Target, the TfoX N-terminal domain-containing protein from Eubacteriales: MNRDKARELLEKELRIRPTVKASAIFTGKHGSMGFHAGRFYAVTVVKRKGEVVLIAPDDGLKCPYSSLDAMLRNWHILLVIFNR

Starting nanobody, numbered sequentially along the chain: QVQLQESGGGLVQAGGSLRLSCTTSGFTFSINYVSWFRQAPGEEREFVGRINVGDGFTRYADSVKGRFTISRDNAKNTFYLQMNSLKTEDTAVYYCAALDSSTLERYWGQGTQVTVSS

In silico complex, binder last:
């Protein structure tokens, strides 16, 4: 999905849940924080005081970001999971 | 339905080796990862390593890199964790898990105990 739609969906869910599950492709600098450019990751996005943390539990990796917009510069979101 | 079952755990002396098996059934085309995790008493479950089901690409936690290897059998029903140069800090219950990339659901085995004595 495009970046503006991804931001909208993630912000909406993070206002009502502490974490959001998503699938994404890493589009940042290859090797940064252990992530490979162009590869798929199952991720959990966590919003906290003034930061966003992306966790890839099946890779043992995490990366903090200063904002959701900063995260989205490095990640192409494929799917956001909505729990009801 | 997706099912996983670990086997091969036991007691082993430090410096020794052990191979765990993860027998699987009911995998769909959207199962993307098989991962190994471990949990020691009083600790959170910790990532050990994973294998991409499609292309065999592997990734390991730094604590086991160079000592542990994940592989898959030719029949594609069993995944292995080969553990070499075992240390007492490797003592844990080891779990295998499968990720469905279409739902982001994770399916777990029951776990197998590995105890490394010095």
């Amino acid at each position: 999905m495009n970046r503006d739609k991804a931001r909208e969906l993630l912000e909406k869910e993070l206002r009502i849940r502490p974490t959001v599950k998503a699938s994404a492709i890493f589009t940042g600098k290859h090797g940064s924080m252990g992530f490979h450019a162009g590869r798929f990751y199952a991720v959990t996005v966590v919003k906290r005081k003034g930061e966003v943390v992306l966790i890839a539990p099946d890779d043992g990796l995490k990366c903090p970001y200063s904002s959701l917009d900063a995260m989205l510069r490095n990640w192409h979101i494929l799917l956001v999971i909505f729990n009801r | 339905q997706v099912q996983l079952q670990e086997s091969g755990g036991g007691l082993v002396q430090a410096g020794g080796s052990l191979r765990l098996s993860c027998t699987t059934s009911g995998f769909t085309f959207s199962i993307n990862y098989v991962s190994w995790f471990r949990q020691a008493p009083g600790e959170e479950r910790e990532f050990v390593g994973r294998i991409n089901v499609g292309d065999g690409f592997t990734r390991y936690a730094d604590s086991v890199k160079g000592r542990f290897t994940i592989s898959r059998d030719n029949a594609k029903n069993t995944f292995y964790l080969q553990m070499n140069s075992l240390k007492t800090e490797d003592t844990a219950v080891y779990y295998c898990a499968a990720l469905d990339s279409s739902t982001l659901e994770r399916y777990w085995g029951q776990g197998t105990q590995v105890t490394v004595s010095s």

All structures and binding outcomes here are computed predictions, and none has been measured.

## Trial 1: L104A

Q: Would L104A be a predicted gain or a loss for binding to the target?

A: A loss. The binder's L104, in CDR3, rests against target K21, A22, S23 and I81. With alanine there, no reliable binding arrangement emerges, probably because a methyl group cannot cover the surface that leucine does. The starting design remains the running best.

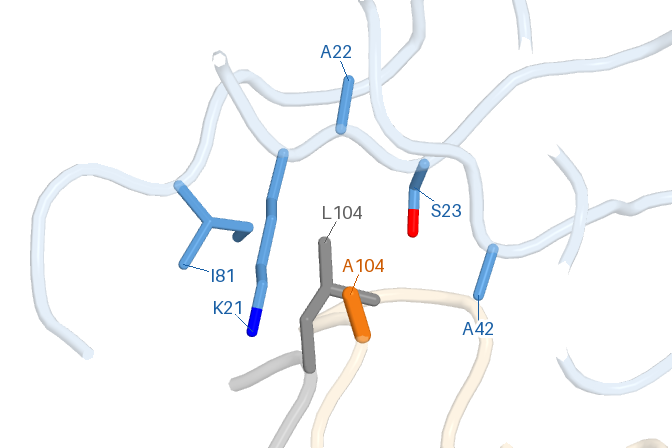
L104A beside target K21, A22, S23 and I81, with the old side chain gray, the new one orange and target residues blue. These views use one predicted model apiece and draw its polar contacts as dashes; the text follows the consensus of the predictions, so the two can differ.

## Trial 2: L104F

Q: Is the L104F variant a predicted improvement over the running best for binding?

A: No, it's a step backward. Phenylalanine keeps the position hydrophobic, yet the binder's placement becomes uncertain. Since alanine also loses, the patch around target I81 seems to select for size and shape as well as nonpolar character.

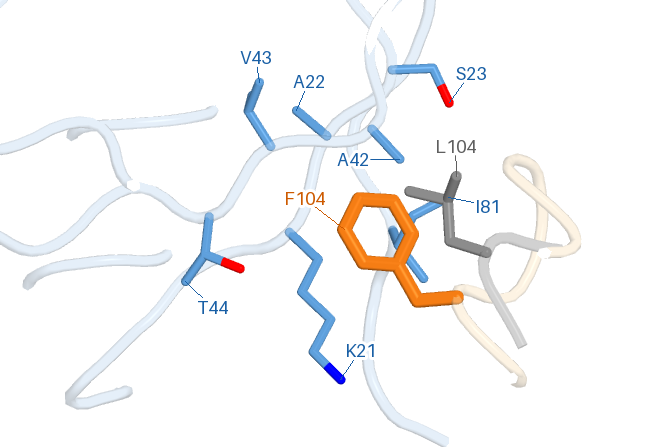
L104F near target K21, A22, A42 and I81.

## Trial 3: R50N/L99W

Q: Is the R50N/L99W variant expected to bind the target worse?

A: Yes, worse. In the running best, R50 in CDR2 forms a salt bridge with target D59, and L99 in CDR3 lies against target F40 and A42. The variant has no well-defined complex. Losing the charge or adding tryptophan's bulk could each be responsible, and this trial cannot separate them.

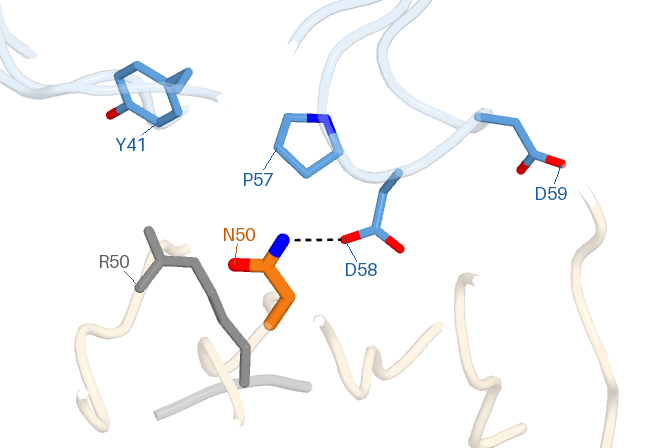
R50N with target Y41, P57, D58 and D59.

## Trial 4: N32I/R50D

Q: Is the N32I/R50D variant predicted to be a poorer binder than the running best?

A: Yes, a poorer binder. The pair replaces N32 in CDR1, which touches target F40, and reverses the charge facing target D59. The new contacts are uncertain. Repulsion between aspartates is a plausible cause, although isoleucine may share the blame.

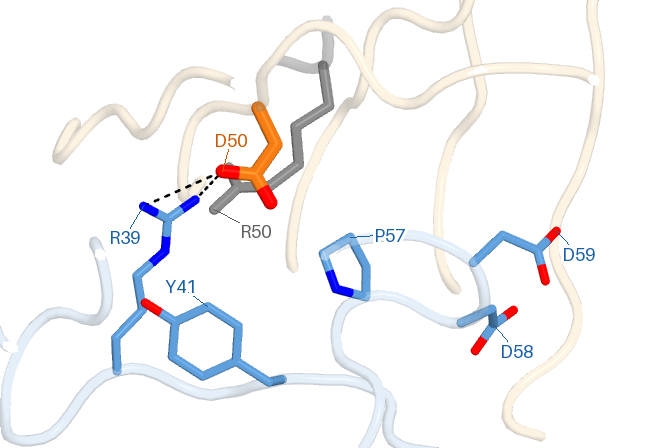
R50D with target R39, Y41, D58 and D59.

## Trial 5: S35H

Q: What is the predicted effect of S35H on complex formation?

A: Complex formation is predicted to be disfavoured. The small S35 in CDR1 only grazes target D58, and the histidine variant cannot be placed reliably. A lightly engaged position may still have too little room for a ring.

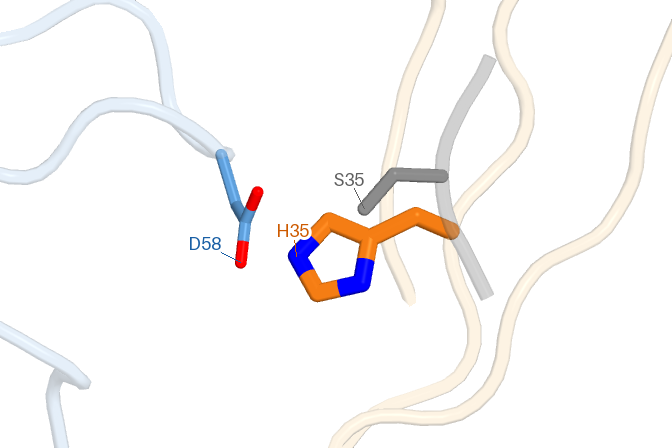
S35H next to target D58.

## Trial 6: N52R

Q: Does computed binding rise after N52R?

A: No, it falls. N52 in CDR2 is just within reach of target R39. Arginine would bring one positive charge toward another, which may explain why the variant finds no clear fit.

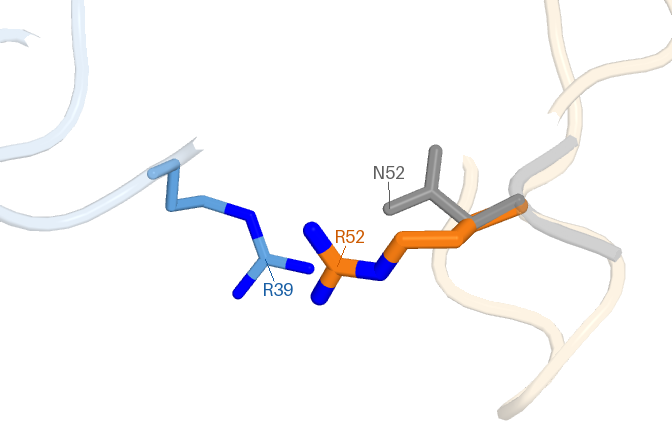
N52R near target R39, with the variant overlaid on the earlier design's pose.

## Trial 7: D100G

Q: Would D100G be a gain or a loss for modelled binding?

A: A loss. D100 in CDR3 has no lasting contact with the target, and the glycine variant's placement is unresolved, so contacts do not explain this result. One possibility is that glycine loosens the loop that presents the binder's L99, S101 and L104.

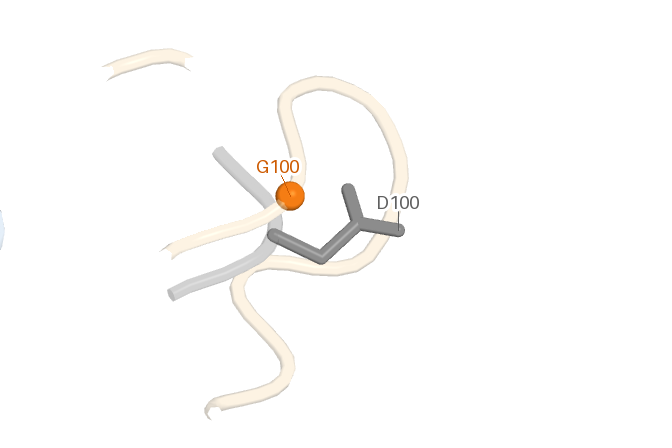
D100G, with no target residue near enough to be drawn.

## Trial 8: N32Y

Q: Is the N32Y variant an improvement over the running best in predicted binding?

A: No, it's a step backward. The binder's N32 already lies against target F40. Tyrosine could in principle stack on that ring, but no convincing complex results, perhaps because the side chain is too large for the space.

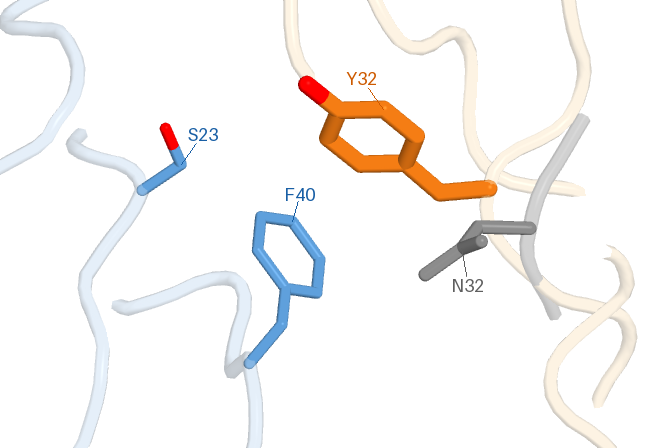
N32Y with target S23 and F40.

## Trial 9: R106H

Q: Is the R106H variant predicted to bind the target worse?

A: Yes, worse. R106 in CDR3 forms a salt bridge with target D58, whereas the variant has no dependable binding geometry. Histidine is shorter and mostly uncharged at neutral pH, so it probably cannot maintain that pairing.

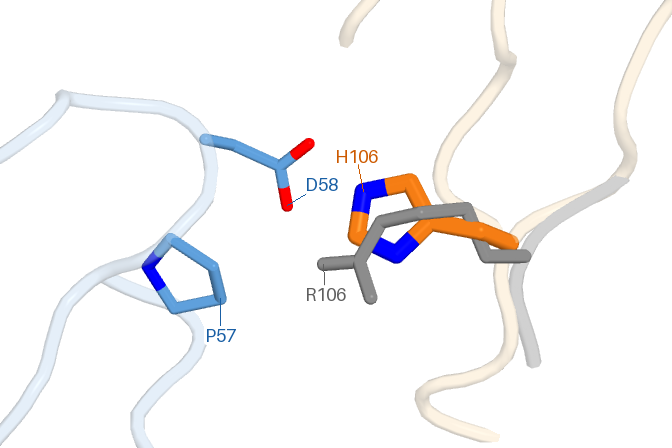
R106H near target P57 and D58, with the variant overlaid on the earlier design's pose.

## Trial 10: N32D

Q: Is the N32D variant expected to be a poorer binder than the running best?

A: Yes, a poorer binder. Aspartate is about the size of asparagine, yet it leaves the complex poorly defined. The likely difficulty is burying a negative charge against the nonpolar ring of target F40. The starting design is still the running best.

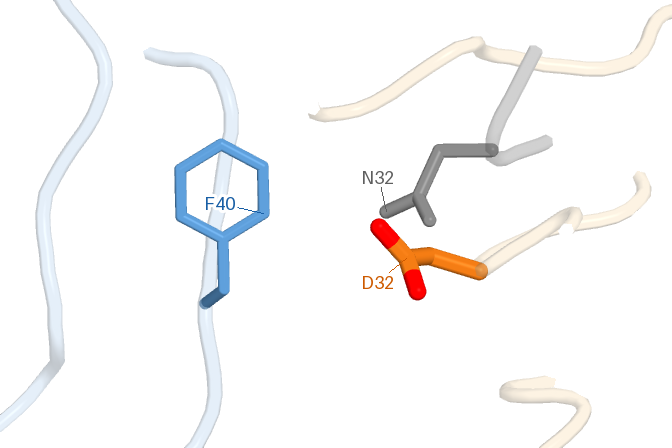
N32D beside target F40.

## Trial 11: E105D

Q: What is the predicted effect of E105D on complex formation?

A: Complex formation is predicted to be favoured. E105 in CDR3 has no consistent partner on the target, while D105 forms a salt bridge with target R84. The charge is unchanged, so the shorter side chain presumably positions it better. E105D is carried forward.

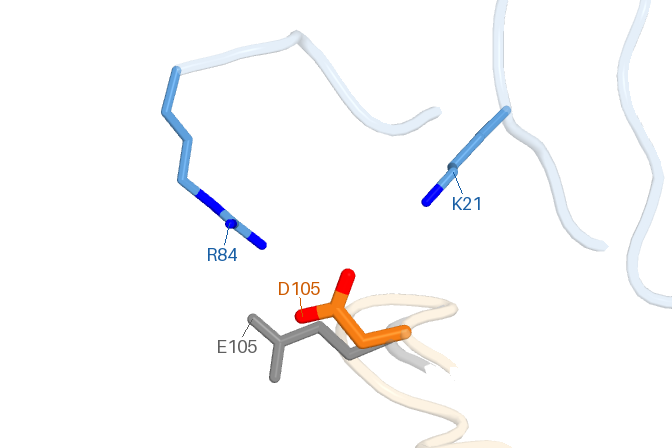
E105D with target K21 and R84.

## Trial 12: F57Y

Q: Does predicted binding rise after F57Y?

A: Yes, it rises. F57 in CDR2 leans on target H36 and R39. Y57 no longer packs against H36 here, but stays against R39 and adds a hydrogen bond to it. A ring bearing a hydroxyl appears to suit this polar patch. F57Y joins E105D in the running best.

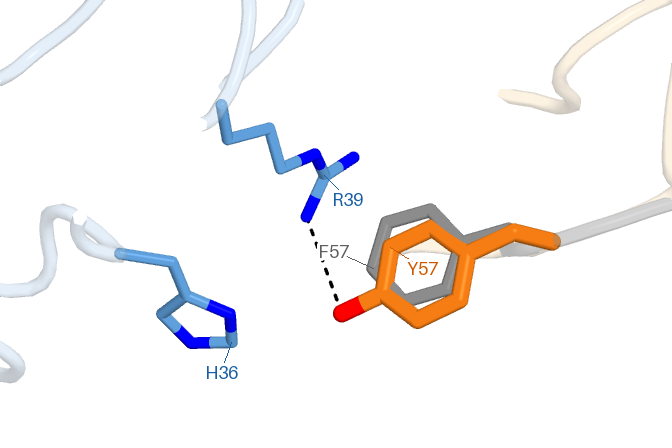
F57Y with target H36 and R39, the old binder overlaid on the new pose.

## Trial 13: N52E

Q: Would N52E be a predicted gain or a loss for binding?

A: A gain. The binder's N52 makes no persistent contact in the running best, whereas E52 forms a salt bridge with target R39. Together with the loss from arginine at this position, that points to charge complementarity.

Other contacts adjust too. Binder N32 comes back against target F40, and binder Y33 trades a hydrogen bond to the F40 backbone for one to target D58. Binder F37 moves from target P57 to D58, while binder S35 loses a hydrogen bond to D58. N52E is kept.

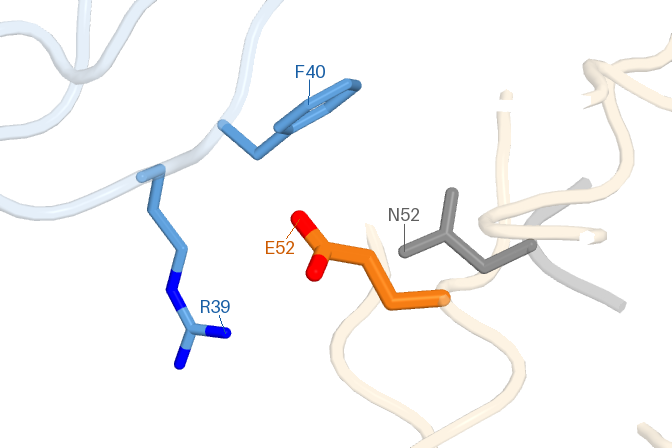
N52E with target R39 and F40.

## Trial 14: L104Y

Q: Is the L104Y variant a predicted improvement over the running best for binding?

A: No, it's a large step backward. Tyrosine keeps leucine's contacts with target K21 and I81 but exchanges A22 and S23 for A42 and V43. It hydrogen-bonds to target T44 and the V43 backbone, and binder S101 gains a backbone hydrogen bond to target S23.

These contacts do not readily explain so large a loss. With alanine and phenylalanine also losing, leucine's branched shape seems to matter more than extra hydrogen bonds. L104 stays.

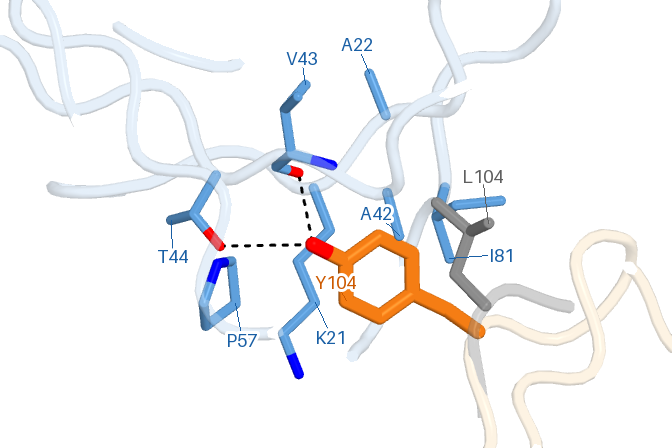
L104Y among target K21, A42, V43, T44 and I81.

## Trial 15: D55E

Q: Is the D55E variant expected to bind the target worse?

A: Yes, far worse. D55 in CDR2 forms a salt bridge with target R39. E55 lies against target H36 instead, and the binder shifts. Binder Y33 loses its packing with target F40 and its hydrogen bond to target D58, and binder R50 loses a hydrogen bond to the F40 backbone.

In exchange, binder F29 meets F40, while binder N32 and S35 hydrogen-bond to the F40 backbone and D58, respectively. This apparently does not compensate, suggesting that the length of the acid matters for reaching R39. D55 stays.

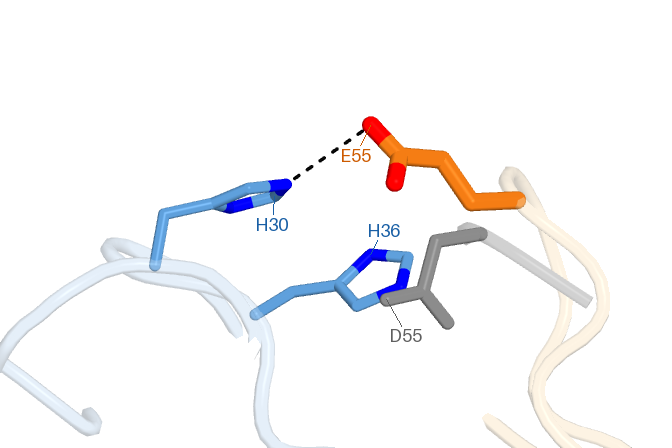
D55E with target H30 and H36, the old binder overlaid on the new pose.

## Trial 16: E52V

Q: Is the E52V variant predicted to be a poorer binder than the running best?

A: Yes, a much poorer binder. Valine is short and nonpolar, so it cannot reproduce the salt bridge from binder E52 to target R39, and no trustworthy placement is found. This supports the inference that the position benefits from a negative charge. E52 stays.

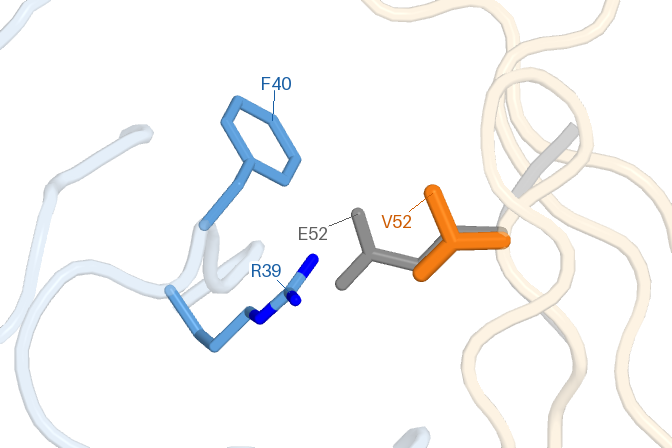
E52V near target R39 and F40, with the variant overlaid on the earlier design's pose.

## Trial 17: N32H/Y33K

Q: What is the predicted effect of N32H/Y33K on complex formation?

A: Complex formation is predicted to be favoured. In CDR1, H32 preserves asparagine's contact with target F40. Where Y33 lies against target F40 and D58 and hydrogen-bonds to D58, K33 forms a salt bridge with target D59 and a hydrogen bond to the F40 backbone.

Nearby, binder S35 gains a hydrogen bond to the D58 backbone, and binder R50 settles against D58 while giving up its bond to the F40 backbone. Binder F37 leaves D58, binder R59 loses its salt bridge with target D59, and binder E52 ends up near the like charge of D59. Lysine plausibly suits this acidic loop, but neither substitution is tested alone, so the credit belongs to the pair. Both are carried forward.

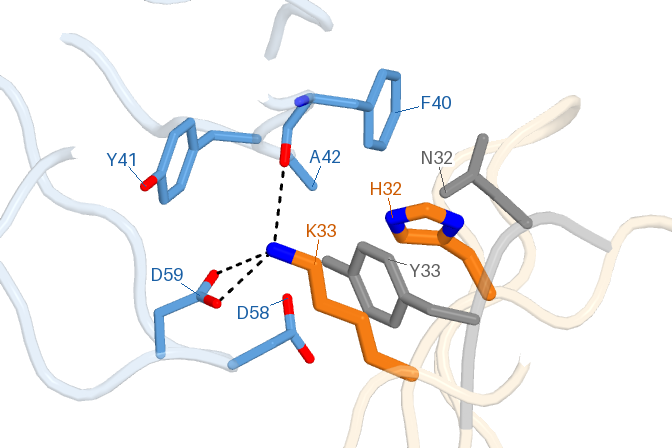
N32H/Y33K with target F40, Y41, D58 and D59.

## Trial 18: S35R

Q: Does modelled binding rise after S35R?

A: No, it falls sharply. Binder S35 now hydrogen-bonds to the backbone of target D58, and the arginine variant has no settled position on the target. Although a positive charge looks attractive beside an acidic loop, the losses with both histidine and arginine suggest that space is limited here. S35 stays.

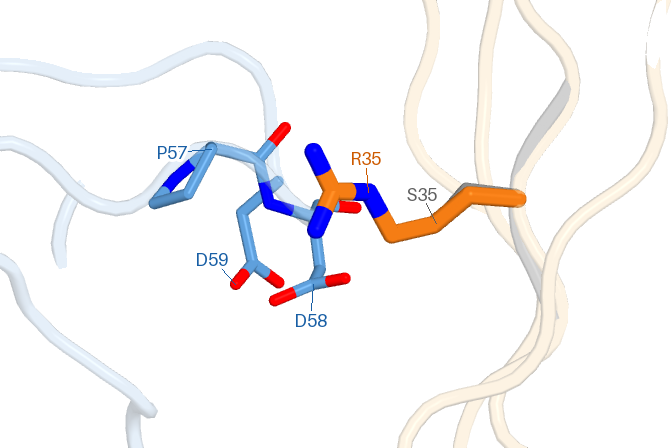
S35R near target P57, D58 and D59, with the variant overlaid on the earlier design's pose.

## What the target wants

The overall best design carries N32H/Y33K/N52E/F57Y/E105D and is predicted to bind far better than the start, with a confidently modelled interface.

Its sequence is: QVQLQESGGGLVQAGGSLRLSCTTSGFTFSIHKVSWFRQAPGEEREFVGRIEVGDGYTRYADSVKGRFTISRDNAKNTFYLQMNSLKTEDTAVYYCAALDSSTLDRYWGQGTQVTVSS

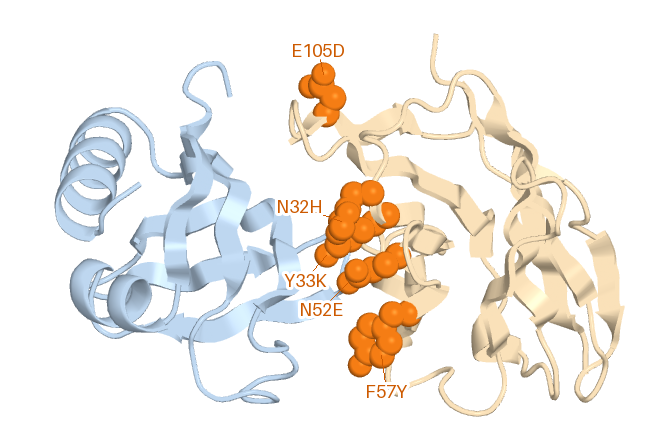
The whole final complex, with the target pale blue, the binder pale orange and the side chains that differ from the start as orange spheres.

The predictions favour matching charge patch by patch. The target's acidic loop takes basic side chains, with binder K33 and R50 pairing with D59, and binder R106 with D58. Framework F47 covers that loop, while binder S35 and R59 hydrogen-bond to its backbone. Target R39 calls for acids, specifically glutamate at binder position 52 and aspartate at 55. Tyrosine is favoured at 57, where it ends up against both target R39 and H36, with its hydrogen bond now going to H36. Aspartate is preferred to glutamate at binder position 105, although its salt bridge to target R84 is not among the final contacts.

On the target's strands, the predictions favour a close fit from moderately sized side chains. Binder H32 and S101 meet target F40, binder L99 meets target A42, and binder L104 covers target A22, S23, A42 and I81.

They argue against alanine or an aromatic ring at binder position 104, bulk at 35, tyrosine or aspartate at 32, arginine or valine at 52, a longer acid at 55, glycine at 100 and histidine at 106. Replacing binder R50 also looks unfavourable, though that evidence comes only from paired substitutions.